# Designing a minibinder for a bacterial GIY-YIG nuclease family protein

Target sequence: MDAEIADYIASVILLAKATFHSVQHSTDSTPKRSILRLEAGYGSYRVLVTELFSDNRRRKYRYYLLQDNYVEAGFDNSPDPRAIRLKYGSIGQAHVGELIPHLHQVDKTELTLTDEIVFQAFVQWLQENYPTPS

Starting binder sequence: QERVLRRFERRIERLREALREDGLLEYLEEDDEREEFEEFAEAVLEEFGEQAEEEEDDESAERKIREAFAVLAAFLKKNGFGPLLDEFEDFFNQ

Here is the predicted structure of the unmutated complex.
Amino acid sequence: MDAEIADYIASVILLAKATFHSVQHSTDSTPKRSILRLEAGYGSYRVLVTELFSDNRRRKYRYYLLQDNYVEAGFDNSPDPRAIRLKYGSIGQAHVGELIPHLHQVDKTELTLTDEIVFQAFVQWLQENYPTPS
Amino acid sequence: QERVLRRFERRIERLREALREDGLLEYLEEDDEREEFEEFAEAVLEEFGEQAEEEEDDESAERKIREAFAVLAAFLKKNGFGPLLDEFEDFFNQ
């Protein structure tokens, strides 16, 4: 695993443990990709985190805040035809594999475009929009 | 138009069955690649299925369904899953 990626993954785990409770995580590395999967609690919410780094230098991330099975918010850049439509005016075929950063809300019934973010930005956003006493 | 929509649902189910077969999984080696295609495909089929339901005649509904599968084929091609696309060529030519 690339040292820069390893350092980033370690920083995600450290920040998650400082911010969330009941943190569980795993890292899987092959010559072609490294993936971090992390689950934690944040107040009454569940937080799901994925960080994936592939050998073609694609970075995919998912930062989901859940209440039971309801998606309260989900930052993600996985390919999504609705993100294509919002960015380019139609789905078509030209952009189907493009990573387009976006935010899901209202149980994934609403989608808005975002800038690419990192885990630290998600934590800051979460604390500002979903503050908890603890 | 209802006949076209029922045929669309059968094609969706056949695609889901193909995604479960070991033969398809050999082209999508990693769990993240499979998840990505499945999520993209589901969203495409939902979007174009809704559009096809809004059409007044069979030809227009059929055109929307063909667009959905063309988008899926383009996704497979652009992400380097050409062997999978070849496997599904007969499927997409129905």
């Amino acid at each position: 695993m690339d040292a820069e990626i390893a350092d980033y993954i370690a920083s995600v785990i450290l920040l998650a443990k400082a911010t969330f409770h009941s943190v569980q995580h795993s890292t899987d590395s092959t010559p072609k990709r490294s993936i971090l999967r992390l689950e934690a609690g944040y107040g009454s919410y569940r937080v799901l985190v994925t960080e994936l780094f592939s050998d073609n230098r694609r970075r995919k991330y998912r930062y989901y805040l859940l209440q039971d099975n309801y998606v309260e918010a989900g930052f993600d850049n996985s390919p999504d035809p609705r993100a294509i439509r919002l960015k380019y005016g139609s789905i078509g075929q030209a952009h189907v594999g493009e990573l387009i950063p976006h935010l899901h809300q209202v149980d994934k019934t609403e989608l808005t475009l975002t800038d690419e973010i990192v885990f630290q930005a998600f934590v800051q956003w979460l604390q500002e929009n979903y503050p908890t006493p603890s | 138009q209802e006949r076209v929509l029922r045929r669309f649902e059968r094609r969706i189910e056949r695609l889901r069955e193909a995604l479960r077969e070991d033969g398809l999984l050999e082209y999508l080696e990693e769990d993240d690649e499979r998840e990505e295609f499945e999520e993209f495909a589901e969203a495409v089929l939902e979007e174009f299925g809704e559009q096809a339901e809004e059409e007044e005649d069979d030809e227009s509904a059929e055109r929307k369904i063909r667009e959905a599968f063309a988008v899926l084929a383009a996704f497979l091609k652009k992400n380097g899953f050409g062997p999978l696309l070849d496997e599904f060529e007969d499927f997409f030519n129905q």

All structures and binding effects here are model predictions, and experiments might show something different.

1. Is the binder predicted to bind worse than the starting design, our first baseline, after changing phenylalanine 40 to glycine, valine 44 to isoleucine, alanine 70 to serine and alanine 74 to histidine? Yes, far worse, with no reliable bound structure. Binder Phe40 normally rests against target Pro79, Asp80, Pro81 and Val96. Glycine probably leaves that patch uncovered, though the other substitutions may contribute.

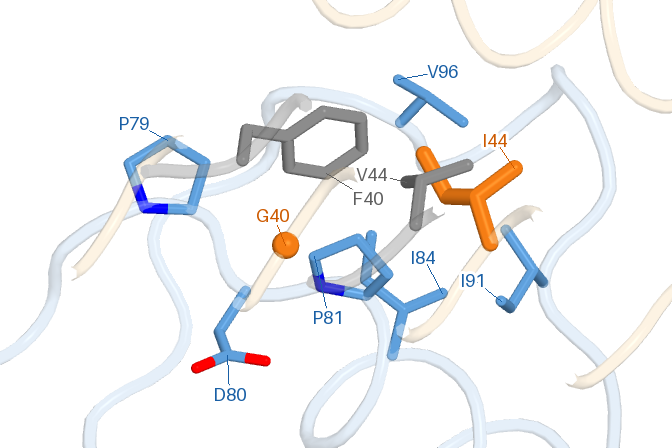
Phenylalanine 40 to glycine and valine 44 to isoleucine near target Pro79 and Pro81, with old side chains gray, new ones orange and target residues blue. Here and below, any dashes link polar atoms that lie close in one sampled model; the description keeps to bonds found in a majority of the models.

2. How does changing glutamate 36 to tyrosine and valine 71 to arginine stack up against the baseline? Far behind on predicted binding, with no dependable placement. Binder Glu36 can no longer form its salt bridge with target Lys60, and arginine probably suits target Ile91 less than the nonpolar valine does.

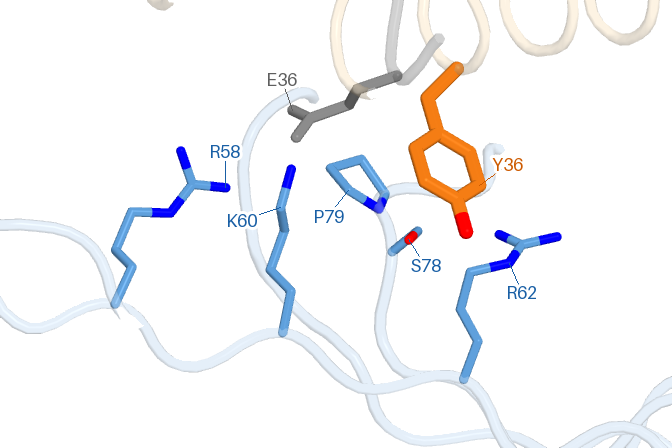
Glutamate 36 to tyrosine, overlaid on the earlier pose near target Lys60 and Pro79.

3. What happens to affinity on changing glutamate 30 to methionine and phenylalanine 40 to tyrosine? Predicted affinity holds steady, and neither is kept. Binder Met30 trades a salt bridge with target Arg33 for packing against target Ile35, Arg37 and Leu52. The binder shifts, and its Tyr40 meets target Ile84 instead of the proline patch. Gains and losses may cancel.

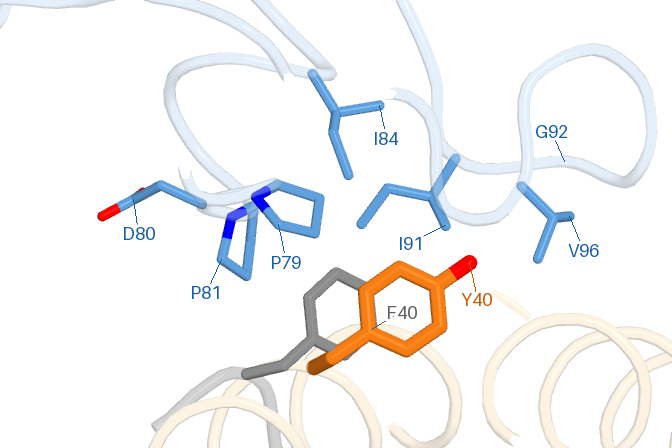
Phenylalanine 40 to tyrosine near target Pro79, Pro81 and Ile84.

4. Is binding worse after changing glutamate 30 to arginine, aspartate 32 to lysine, glutamate 47 to leucine and phenylalanine 75 to leucine? Yes, it is predicted to be far worse, and the binder's position becomes uncertain. Binder Glu30 and Asp32 both pair with target Arg33, so positive replacements probably repel it.

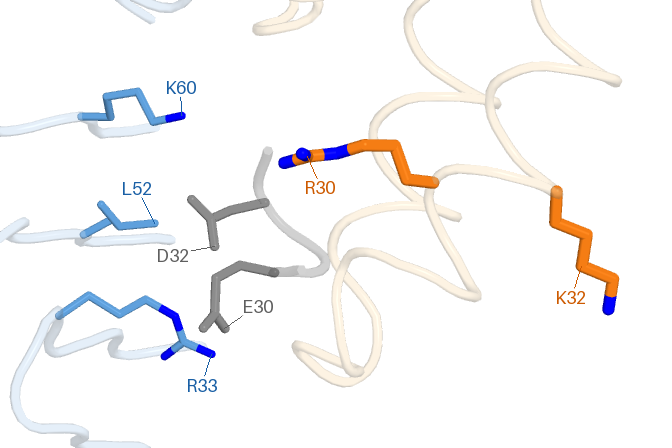
Aspartate 32 to lysine and glutamate 30 to arginine, overlaid on the earlier pose near target Arg33.

5. How does changing glutamate 30 to glutamine, phenylalanine 40 to leucine, valine 44 to isoleucine and asparagine 79 to glutamine compare with the baseline? Modelled binding falls behind. Binder Gln30 touches target Arg33 without a salt bridge, while binder Leu40 keeps target Pro81 and Val96 but loses Pro79 and Asp80. The shifted binder also loses packing against target Ile91, so the cost is probably shared.

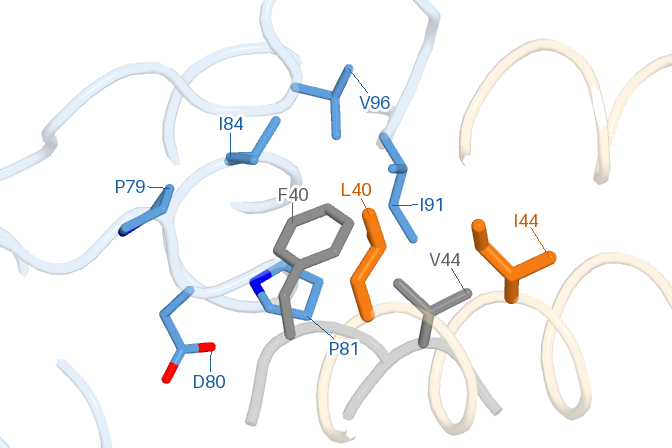
Phenylalanine 40 to leucine and valine 44 to isoleucine near target Pro81 and Val96.

6. What happens to affinity on changing alanine 74 to aspartate and lysine 78 to glutamate? Predicted affinity falls sharply, and no convincing complex forms. In the baseline, binder Ala74 lies against target Gln93, and binder Lys78 touches target Val96 and hydrogen-bonds to the backbone of target Ala94. Acids may be costly against this uncharged surface.

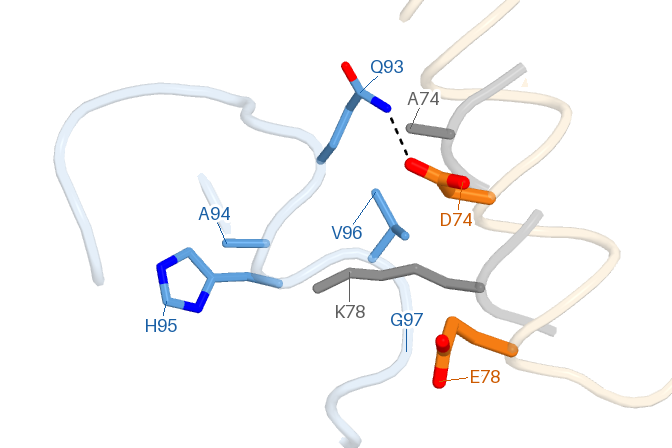
Lysine 78 to glutamate and alanine 74 to aspartate near target Gln93, Ala94 and Val96.

7. Is binding worse after changing glutamate 39 to aspartate, phenylalanine 40 to leucine, valine 71 to methionine and alanine 74 to glycine? Yes, far worse in the prediction, which gives no trustworthy arrangement. The shorter binder Asp39 may miss target Arg62, the ring on the proline patch is gone, and glycine can weaken a helix.

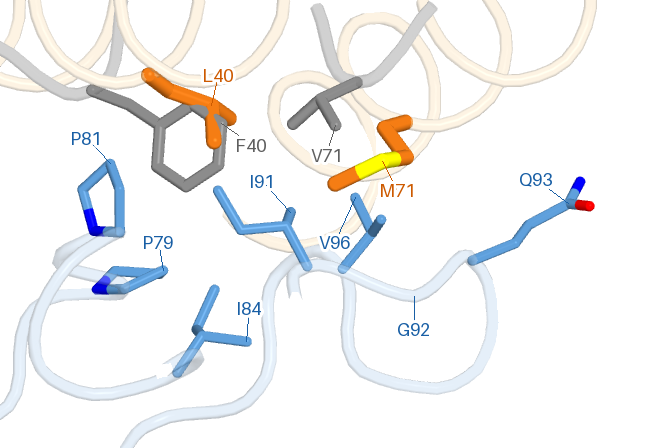
Phenylalanine 40 to leucine and valine 71 to methionine near target Pro81 and Ile91.

8. How does changing glutamate 35 to aspartate, glutamate 39 to arginine, glutamate 47 to arginine and phenylalanine 75 to valine stack up? Far behind the baseline on computed binding, with the complex unresolved. Arginines replace the acidic partners of target Arg62 and Arg85, probably causing repulsion. Valine may also cover target Pro79 and Val96 poorly.

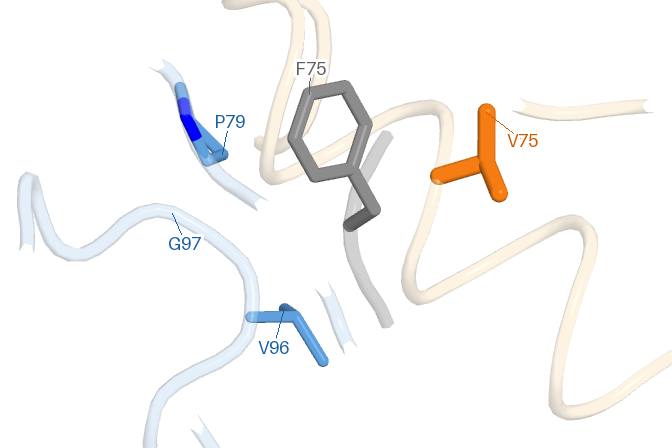
Phenylalanine 75 to valine, overlaid on the earlier pose near target Pro79, Val96 and Gly97.

9. What happens to affinity on changing alanine 43 to valine and valine 44 to glutamate? Expected affinity drops steeply, without a reliable placement. Both original binder residues touch target Pro81, whose nonpolar ring may tolerate added bulk or charge poorly.

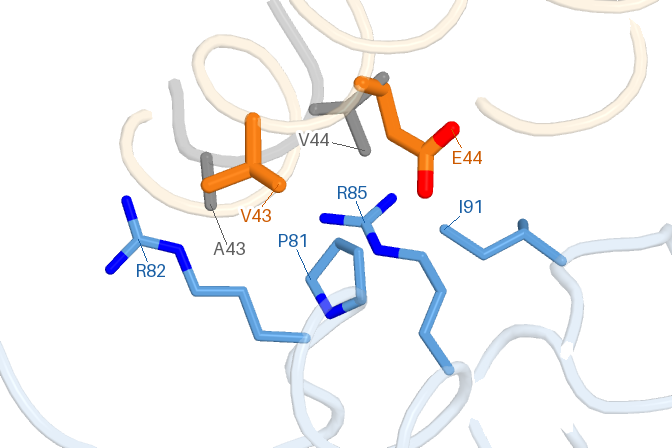
Alanine 43 to valine and valine 44 to glutamate near target Pro81.

10. Is binding worse after changing leucine 25 to arginine, aspartate 32 to glutamate, glutamate 47 to isoleucine and lysine 78 to alanine? No, it is predicted to be far better, and this variant replaces the starting design as baseline. The longer binder Glu32 keeps target Arg33 and Leu52, adding a salt bridge to Arg37 and packing against Ile35. Binder Ile47 exchanges a salt bridge with target Arg85 for nonpolar contact with Pro81 and Ile91. Binder Ala78 loses the backbone hydrogen bond, and binder Arg25 makes no lasting contact. Positions 32 and 47 are plausible contributors, but neither is tested alone.

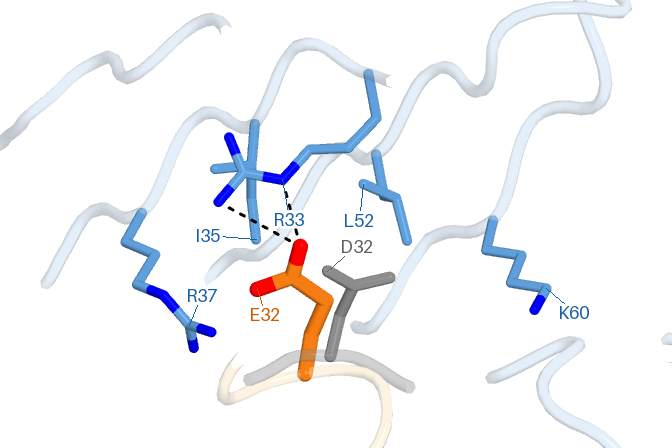
Aspartate 32 to glutamate near target Arg33, Ile35, Arg37 and Leu52.

11. How does changing glutamate 32 to aspartate, glutamate 35 to histidine, glutamate 36 to lysine and glutamate 39 to leucine compare with the baseline? Far behind on predicted binding, with no credible bound structure. These binder glutamates pair with target Arg33, Arg37, Lys60 and Arg62, so the substitutions probably spoil a broad match of opposite charges.

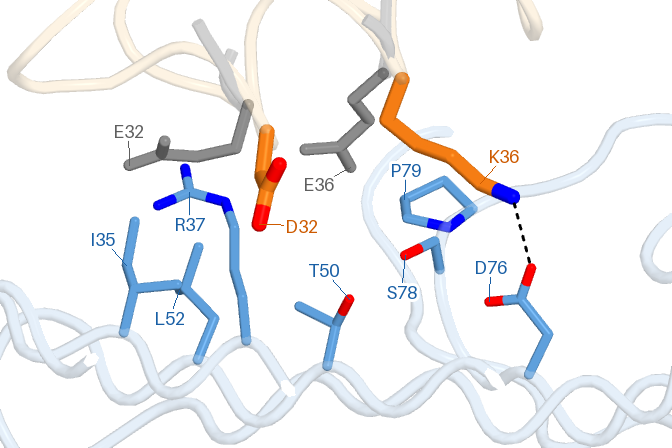
Glutamate 32 to aspartate and glutamate 36 to lysine near target Arg37 and Pro79.

12. What happens to affinity on changing alanine 41 to serine, isoleucine 47 to glutamate, alanine 73 to leucine and phenylalanine 75 to tyrosine? Predicted affinity falls. Binder Glu47 regains target Arg85 but loses Pro81, while binder Tyr75 keeps the same partners and positions 41 and 73 have none. This fits a nonpolar preference at 47, although binder Glu32 also loses its salt bridge with target Arg33.

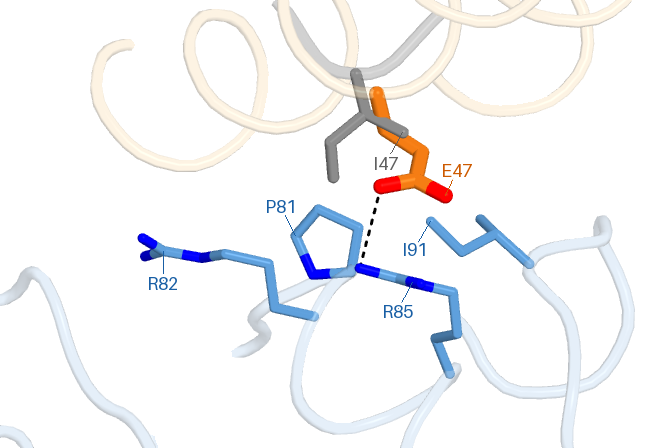
Isoleucine 47 to glutamate near target Pro81, Arg85 and Ile91.

13. Is binding worse after changing phenylalanine 48 to isoleucine and alanine 78 to valine? Yes, modelled binding is worse. Binder Ile48 still meets target Ile91, and binder Val78 touches target Val96 more fully, so local contacts do not explain it. Salt bridges lost elsewhere, to target Arg33, Arg37 and Arg82, may matter.

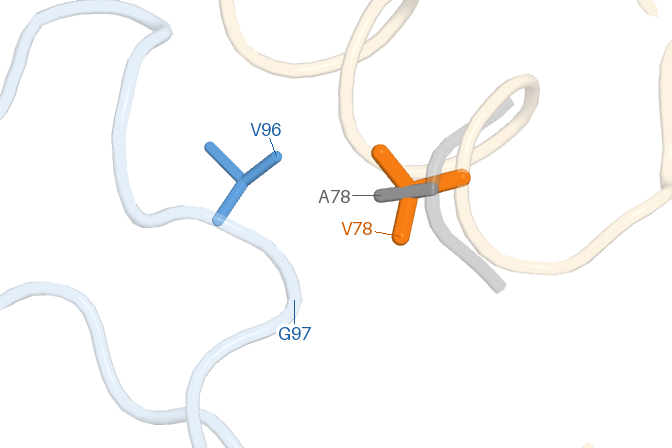
Alanine 78 to valine near target Val96 and Gly97.

14. How does changing the binder's glutamate 30 to phenylalanine and phenylalanine 91 to isoleucine stack up? Ahead on predicted binding, so both join the baseline. Binder Phe30 gives up a salt bridge with target Arg33 and spreads across target Asp28, Thr30, Arg33, Ser34 and Ile35. Binder Glu29 now pairs with that arginine and hydrogen-bonds to target Thr30, though binder Glu32 and Glu35 lose salt bridges. A flat ring probably suits this strand surface. Binder Ile91 makes no steady contact but could act indirectly.

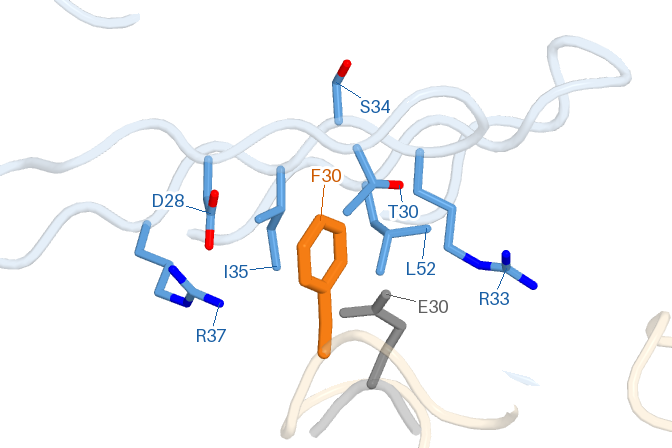
Glutamate 30 to phenylalanine near target Asp28, Thr30, Arg33 and Ile35.

15. What happens to affinity on changing leucine 28 to phenylalanine and alanine 70 to leucine? Computed affinity holds steady, and neither is kept. Binder position 28 stays off the target and position 70 still only grazes target Gln93, so the added bulk seems to gain little.

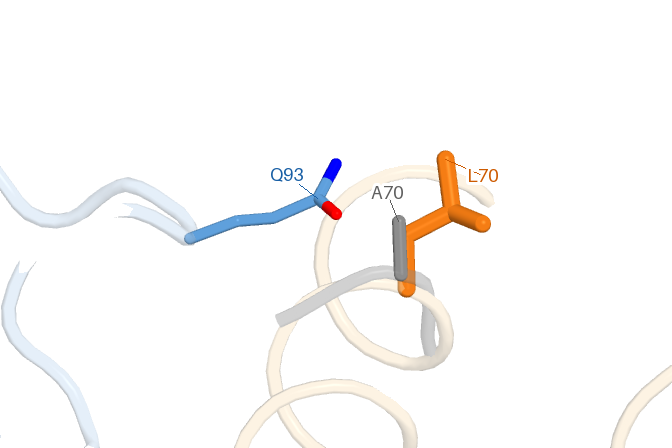
Alanine 70 to leucine near target Gln93.

16. Is binding worse after changing alanine 70 to leucine and aspartate 90 to lysine? Yes, it is predicted to be worse. Binder Leu70 now settles against target Gln93, but binder Phe40 loses target Ile84. The previous step tolerates this leucine, which casts suspicion on binder Lys90, though it has no steady target contact to explain the decline.

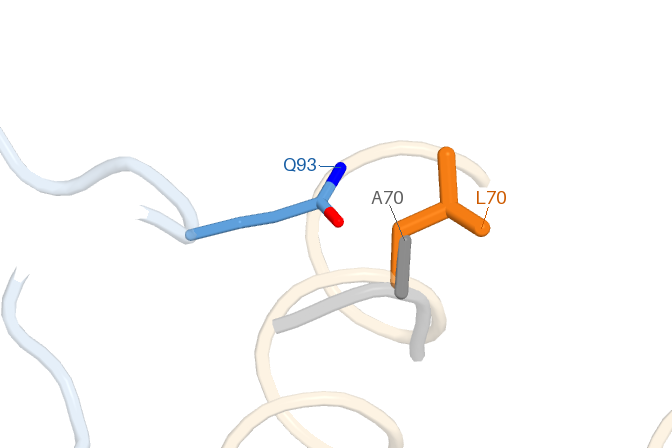
Alanine 70 to leucine beside target Gln93.

17. How does changing glutamate 33 to aspartate and glutamine 51 to glutamate compare with the baseline? Roughly level on predicted binding, so neither is kept. Binder Asp33 loses packing against target Arg33 but retains the salt bridge, which may suffice. Binder Glu51 only brushes target Arg85.

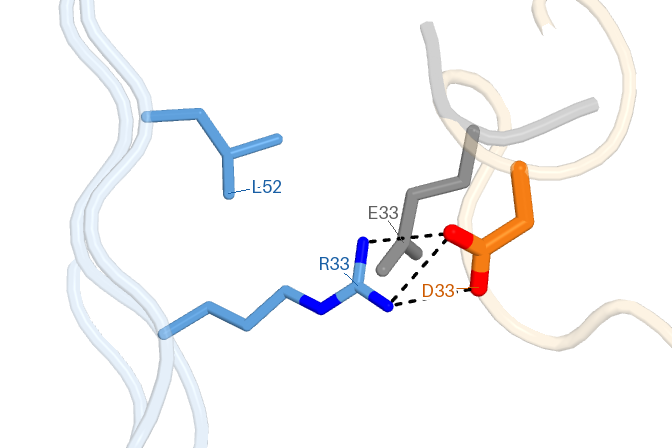
Glutamate 33 to aspartate near target Arg33 and Leu52.

The best design carries the substitutions from steps 10 and 14 and is predicted to bind far better than the start.

Final binder sequence: QERVLRRFERRIERLREALREDGLREYLEFDEEREEFEEFAEAVLEIFGEQAEEEEDDESAERKIREAFAVLAAFLKANGFGPLLDEFEDIFNQ

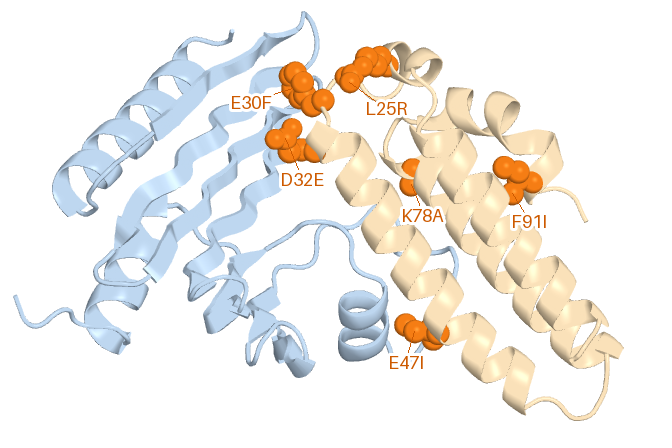
The final complex, with the target pale blue, the binder pale orange and side chains that differ from the start as orange spheres.

The predictions favor a nonpolar binder surface over target Pro79, Pro81, Ile91 and Val96 and their neighbors. It comprises phenylalanines at binder positions 40, 48 and 75, isoleucine at 47, valines at 44 and 71, and alanines at 43, 74 and 78. They also favor binder Phe30 against the target's strands, and acids facing its positive residues: binder Glu29 and an acid at 33 for target Arg33, then binder Glu32, Glu36 and Glu39 for target Arg37, Lys60 and Arg62, respectively.

They disfavor positive side chains opposite those basic residues, smaller replacements for the interface rings, and charges at binder positions 44, 71 and 74. A salt bridge can be worth trading for broader packing, as positions 30 and 47 suggest. Because every step combines substitutions, each single-position preference remains an inference.